# Mutating a minibinder against a putative hemin utilization protein

A loop methionine, with its long, flexible, nonpolar side chain, stands out among the charged and aromatic residues of this site on the putative hemin utilization protein (HuvX/HugX) from Rhodospirillales. All structures and outcomes below are predictions from a structural model, plausible but untested by experiment.

Target sequence: MSADHTDPSILANLRAQLDESQDGVLETIAIEHGVTPLQVSECLPDHCRVSVPGDAFEEVMADLTTWGEITFLVHTRDLILECKGTVPAGKVARGFFNLEGHGAIGGHLRYGNCAAIHFVKRPFMKMDTCAITFFNDKGDSMFKVYVGRDDKRRMLPDQIRRFDALRDRLAAAVPQALAG

Starting minibinder, 75 residues: SIELGLTEEDERMIEENLKEADKFDTLEAQYILRRNFARERAKKKGYTEEEKKALLKLLIERFGNDPSGVDHQKV

Here is the predicted structure of the unmutated complex.
Amino acid sequence: MSADHTDPSILANLRAQLDESQDGVLETIAIEHGVTPLQVSECLPDHCRVSVPGDAFEEVMADLTTWGEITFLVHTRDLILECKGTVPAGKVARGFFNLEGHGAIGGHLRYGNCAAIHFVKRPFMKMDTCAITFFNDKGDSMFKVYVGRDDKRRMLPDQIRRFDALRDRLAAAVPQALAG
Amino acid sequence: SIELGLTEEDERMIEENLKEADKFDTLEAQYILRRNFARERAKKKGYTEEEKKALLKLLIERFGNDPSGVDHQKV
């Protein structure tokens, strides 16, 4: 959910900036423009982003369990935390999606706060990237999943295929009026 | 393109900053460190917003360059 009354001229300037260059950290751009990270992601060019409702959370997480090693990233005002690992299966209980497993990635995700999930392909630091960003109902990034890379920094082809397939399946389930 | 008026001392400072930034594993950290350097440098040099953007673009274009001459990159 984006902020209720963002000045349209701010969003127009942001769209112009992101049309020129899709590079940058969403959270940093949000601070620079006085908007939320969700609003920054919404202003990316349409060809870079597919937006789906947050109620796809469990389906996305279940699919991710099949990908192998990804990069799980949390970016808040206070930290950037990054873990390479497999996404474990999760179970909903007591208001959380509870990650089950013994690997590097675990925890309890307050999935009910997830309002939007964006599938984003964009250049970042001179590299092509594929990321799934989960946004809460205040427009902040909850966490991100980046497609993994080999030792030559190339994105893993199987994970790109899985990213595309998941994105396309979920996009087909969303009315087109919700795109962008 | 925008001329930044970089001296040899400026180039040395840039090289040292990029060397430290490239020790971090994440693209987000490497981007933020470059942005922070560009902001601080722009304040000291009195750069316009356009000159600051040009400096950041230059720092990003140098991502993955190894000062030892080996072309290795971190993700």

Each step mutates the incumbent, the best design so far, and is compared with it.

## Step 1: Y31R

Y31R, in binder helix 2, ranks worse than the starting design. It exchanges an aromatic ring for a positive charge, but neither version can be placed reliably on the target, so contacts cannot explain the loss.

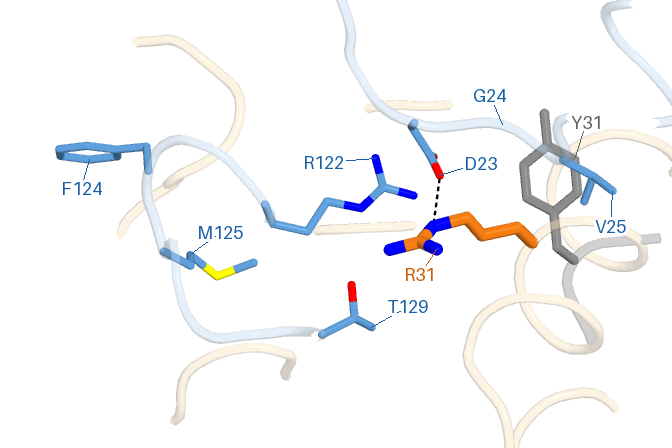
Y31R near target Val25, Phe124 and Met125, with the old side chain gray, the new one orange and target residues blue. Throughout, dashed lines are the polar contacts of just the one model drawn; the text follows the consensus of the predictions, so the two can differ.

## Step 2: H72Y

H72Y, in helix 4, leaves the ranking about the same and is not kept. The binder's placement is as uncertain with the larger phenol ring as with the imidazole.

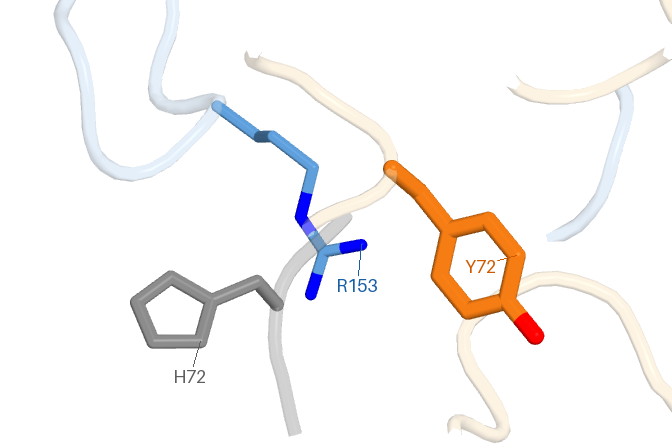
H72Y near target Arg153, with the old binder laid onto the new pose.

## Step 3: D25N

The loop mutation D25N makes no appreciable difference in silico. Removing the negative charge while preserving the shape yields no dependable binding mode, and Asp25 stays.

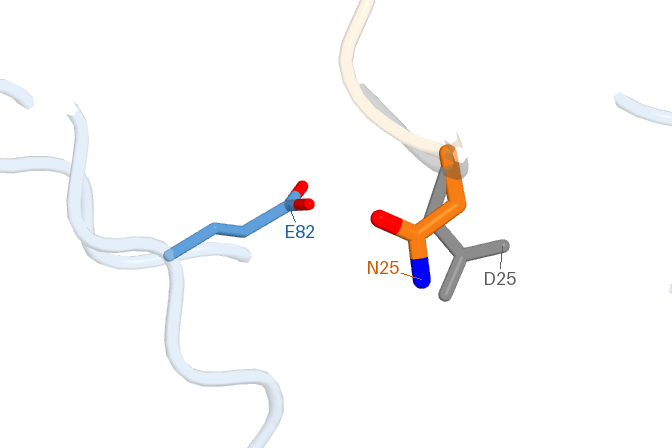
D25N near target Glu82.

## Step 4: Q30M

Q30M, in helix 2, is predicted to impair binding. A polar amide becomes a nonpolar thioether, but with docking unresolved for both, the cause is unclear.

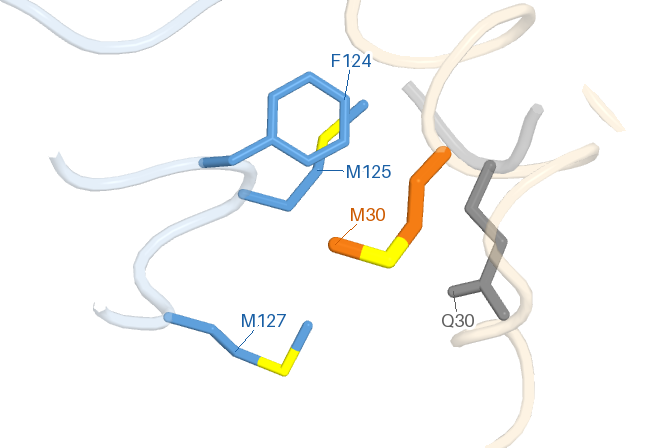
Q30M near target Phe124, Met125 and Met127.

## Step 5: T26R, Y31Q and G64Y

Together, T26R and G64Y in loops and Y31Q in helix 2 underperform in silico. There is no trustworthy interface to inspect, and no single mutation can be blamed. The starting design remains the incumbent.

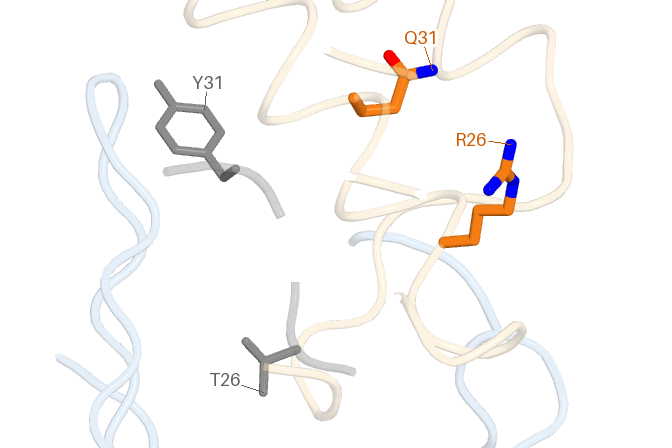
Y31Q and T26R, with the old binder laid onto the new pose.

## Step 6: R34M

R34M, in helix 2, is predicted to improve binding and becomes the incumbent. The binder now takes a well-defined position, with its Met34 against target Met125. Two methionines can mould to each other without the cost of burying a charge, which probably suits this spot better than arginine does.

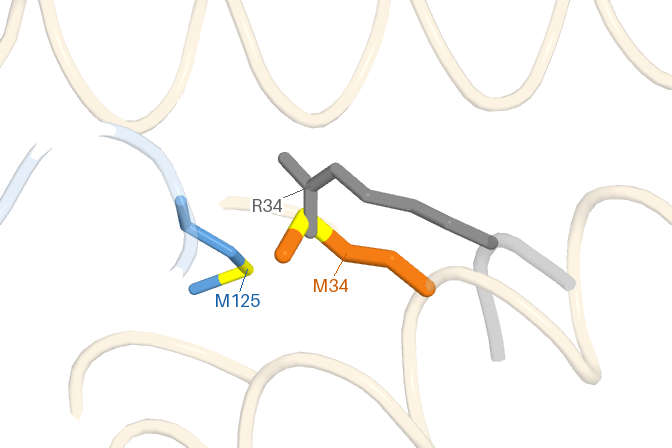
R34M beside target Met125.

## Step 7: K74V

K74V, in a binder loop, ranks about level and is set aside. Neither lysine nor valine engages the target consistently here. Elsewhere, binder Glu28 gains contact with target Leu73, to no evident benefit.

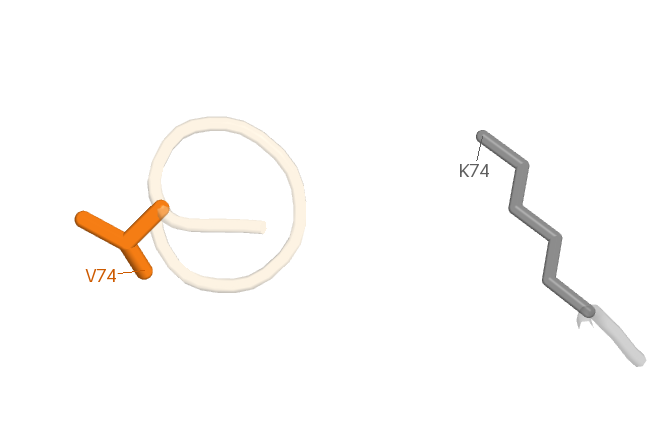
K74V, with the old binder laid onto the new pose.

## Step 8: T26Y

The loop mutation T26Y is expected to reduce affinity sharply. Binder Thr26 nestles among target Thr71, Leu73, Glu82 and Tyr146, hydrogen-bonding to Glu82 through both backbone and side chain. With tyrosine, the binder loses its defined placement. The ring is probably too large for a niche that fits threonine's methyl and hydroxyl groups.

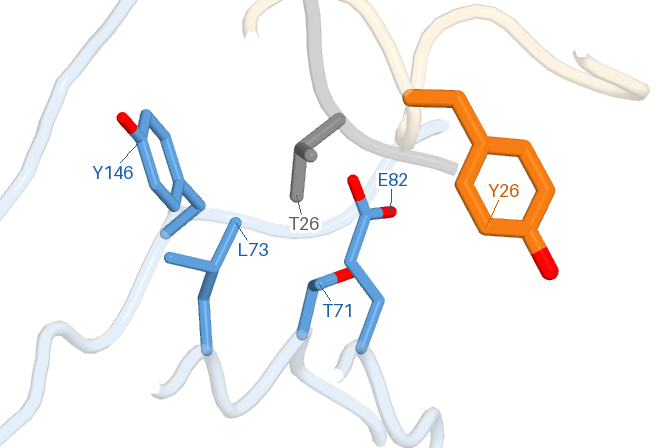
T26Y among target Thr71, Leu73, Glu82 and Tyr146.

## Step 9: N65L

With the loop mutation N65L, the modelled interaction is essentially unchanged, and the incumbent stands. Neither the amide nor the nonpolar leucine makes lasting contact with the target. Binder Asp66 loses a backbone hydrogen bond to target Arg153 at little apparent cost.

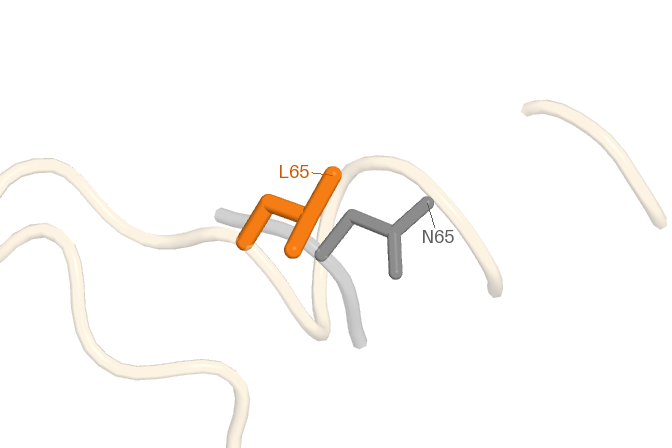
N65L in the binder.

## Step 10: D22Y

D22Y, in helix 1, ranks about the same and is not carried forward. Aspartate's salt bridge with target Arg153 gives way to tyrosine lying against that arginine, while binder Phe63 and Asp66 lose their backbone hydrogen bonds to it. Either the new packing compensates or these polar links contribute little.

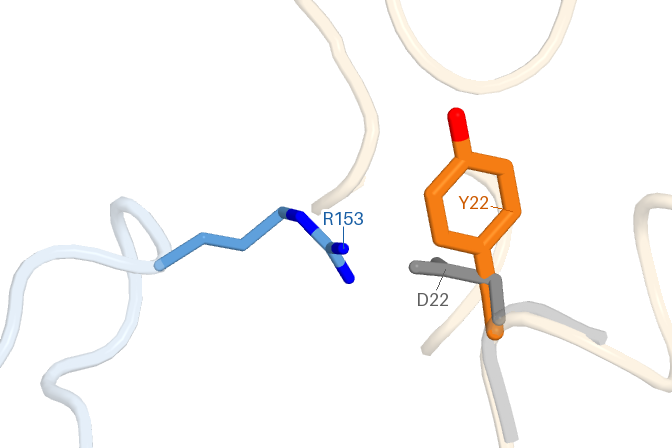
D22Y beside target Arg153.

## Step 11: L27P, A29S and Q73L

The combination of L27P and A29S in helix 2 with Q73L in a loop outperforms the incumbent in silico, and all three are kept.

Binder Pro27 retains leucine's contacts with target Phe124, Met127 and Thr129 but gives up Met125 and Arg149. It sits at the start of the helix, where proline's rigid ring is generally well tolerated. Binder Ser29 donates a hydrogen bond to target Glu82, which alanine only rested against. Binder Leu73 reaches target Gly24, whereas glutamine had no consistent partner.

Elsewhere, binder Glu28 meets target Leu73, binder Asn65 meets target Met125, and binder Asp66 trades its backbone hydrogen bond to target Arg153 for contact with Lys126. The gain cannot be assigned to any one mutation.

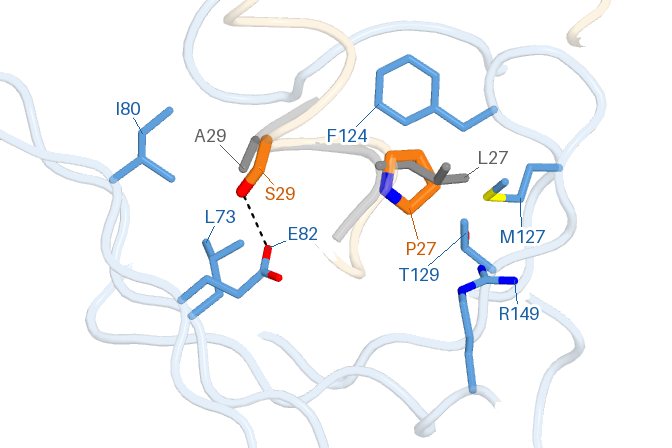
L27P and A29S near target Glu82, Phe124, Met127 and Thr129.

## Step 12: E28Y

The modelled interaction gets weaker with E28Y, in helix 2. Binder Glu28 forms a salt bridge with target Lys144, accepts hydrogen bonds from His75 and Tyr146, and lies against Val25 and Leu73, although it is close to the like-charged target Glu27.

Tyrosine packs among target Val25, Leu73, His75, Ile80 and Phe124 and hydrogen-bonds to Lys144, but the salt bridge and the original hydrogen bonds disappear, and the binder shifts. The added packing apparently cannot replace that polar network.

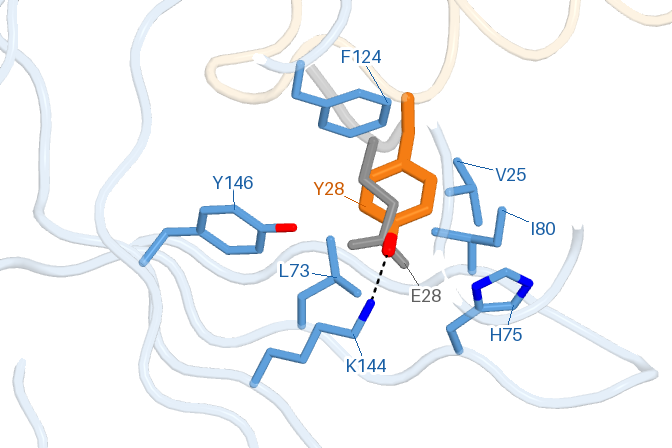
E28Y among target Val25, His75, Ile80, Phe124, Lys144 and Tyr146.

## Step 13: E28I

E28I ranks far worse. Isoleucine touches target Leu73, Ile80 and Phe124, but loses Val25 and all of glutamate's bonds to His75, Lys144 and Tyr146, and the binder again moves. Unlike tyrosine, it offers these polar groups no partner at all, which may explain the larger loss. Glu28 stays.

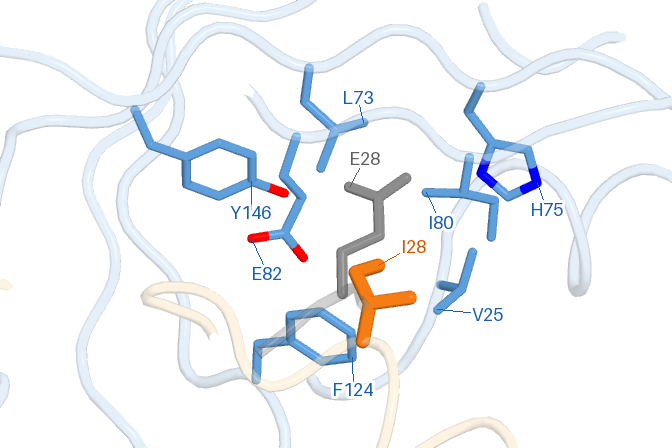
E28I among target Leu73, His75, Ile80, Phe124 and Tyr146.

## Step 14: N65L

N65L, made on the present incumbent, is expected to enhance affinity and is adopted. Binder Asn65 touches target Met125, while leucine spans both Met125 and Met127. This nonpolar contact seems to outweigh a lost hydrogen bond between binder Arg35 and target Thr28.

The same mutation is neutral in step 9, where position 65 does not engage the target. The step 11 mutations bring it into contact, probably giving leucine a surface to cover.

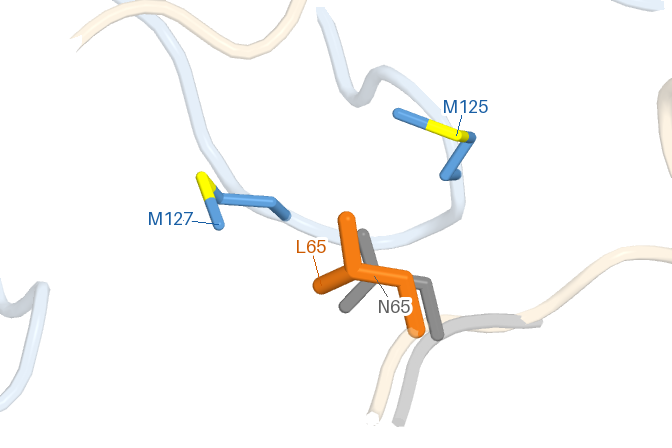
N65L beside target Met125 and Met127.

## Step 15: L73I

Predicted binding holds steady with L73I, so this binder loop keeps its leucine. Leucine rests on target Asp23 and Gly24, whereas isoleucine only grazes them and Gln17. The exact fit here appears to matter little.

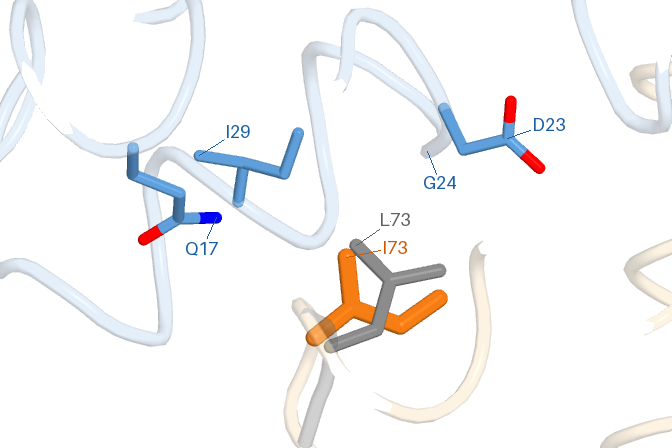
L73I near target Gln17, Asp23, Gly24 and Ile29.

## Step 16: A21V

A21V, in helix 1, ranks better and is carried forward. Neither residue has a persistent target contact, and binder Phe63 loses a backbone hydrogen bond to target Arg153, so the contacts do not explain the gain. Better packing within the binder is one untested possibility.

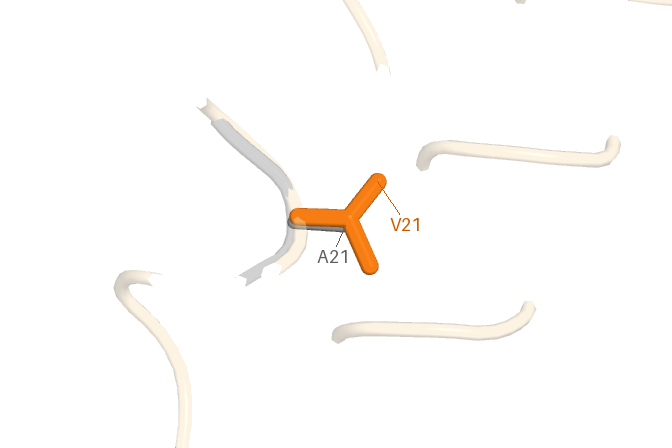
A21V in the binder.

## Step 17: G69R

G69R, in helix 4, is predicted to impair binding. Glycine just brushes target Ser21 and Asp23, and arginine presses against both. However, binder His72 loses its backbone hydrogen bond to target Gln17 and its packing against Glu20 and Ser21. The added bulk may lever this helix away, and Gly69 is retained.

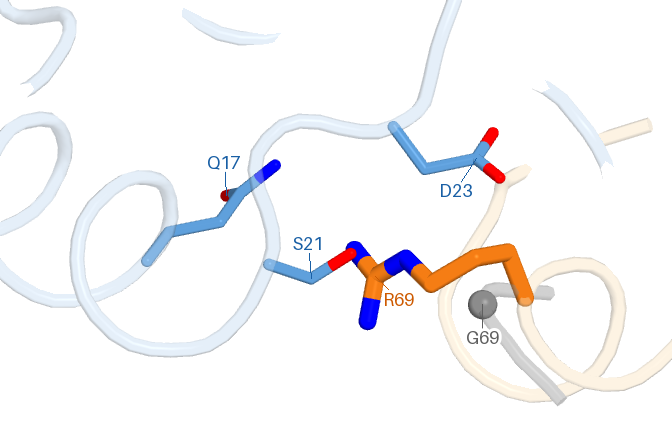
G69R near target Gln17, Ser21 and Asp23.

## Step 18: E28D

E28D, in helix 2, underperforms badly in silico and is discarded. Aspartate keeps the salt bridge with target Lys144 and the hydrogen bond to Tyr146, and remains near target Glu27. One methylene shorter, it loses the hydrogen bond to His75 and the packing against Val25 and Lys144, although binder Tyr31 picks up Val25.

Charge alone is evidently insufficient. Glutamate and tyrosine both reach target His75 and Val25, while aspartate and isoleucine, the most damaging replacements, reach neither. Length therefore probably matters alongside polarity.

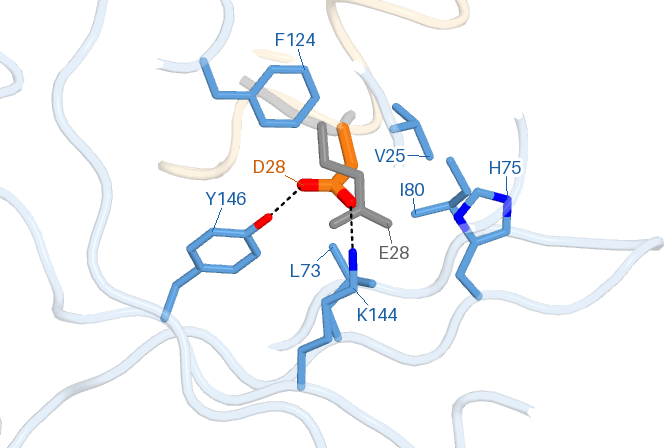
E28D among target Val25, Leu73, His75, Lys144 and Tyr146.

## The resulting design

The best design is the incumbent from step 16, carrying A21V, L27P, A29S, R34M, N65L and Q73L. It ranks far better than the start, and its interface is predicted with confidence.

Final sequence: SIELGLTEEDERMIEENLKEVDKFDTPESQYILMRNFARERAKKKGYTEEEKKALLKLLIERFGLDPSGVDHLKV

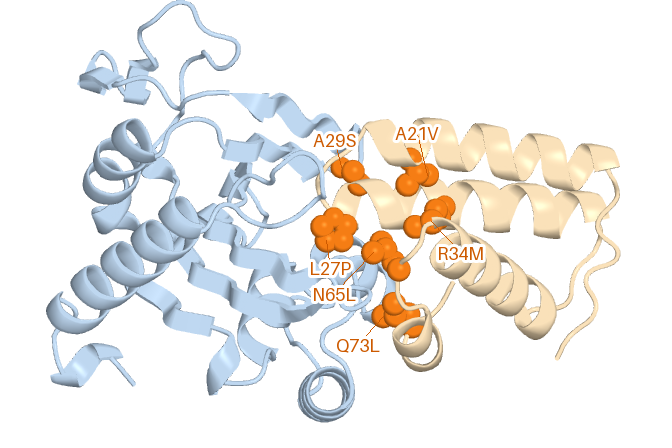
The final complex, with the target pale blue, the binder pale orange and side chains that differ from the start as orange spheres.

## What this target wants from a binder

The predictions favor closely fitted polar residues facing the target's strands. Binder position 28 needs glutamate's charge and reach to join target His75, Lys144 and Tyr146. Position 26 suits a compact threonine bonded to target Glu82, which binder Ser29 and the backbone of Asp25 also engage.

Around target Phe124, Met125 and Met127, the predictions favor nonpolar side chains. Binder Met34 and Leu65 each have support from a single mutation, though leucine helps only once its loop meets the target. Binder Pro27, Tyr31 and Ile60 cover the same patch. Pro27, Ser29 and binder Leu73 are supported only as a group.

Other positions look more forgiving: binder position 22 tolerates losing its salt bridge to target Arg153, and position 73 accepts leucine or isoleucine. The predictions argue against bulk at binder positions 26 and 69, and against shortening Glu28 or trading its polar network for hydrophobic contact.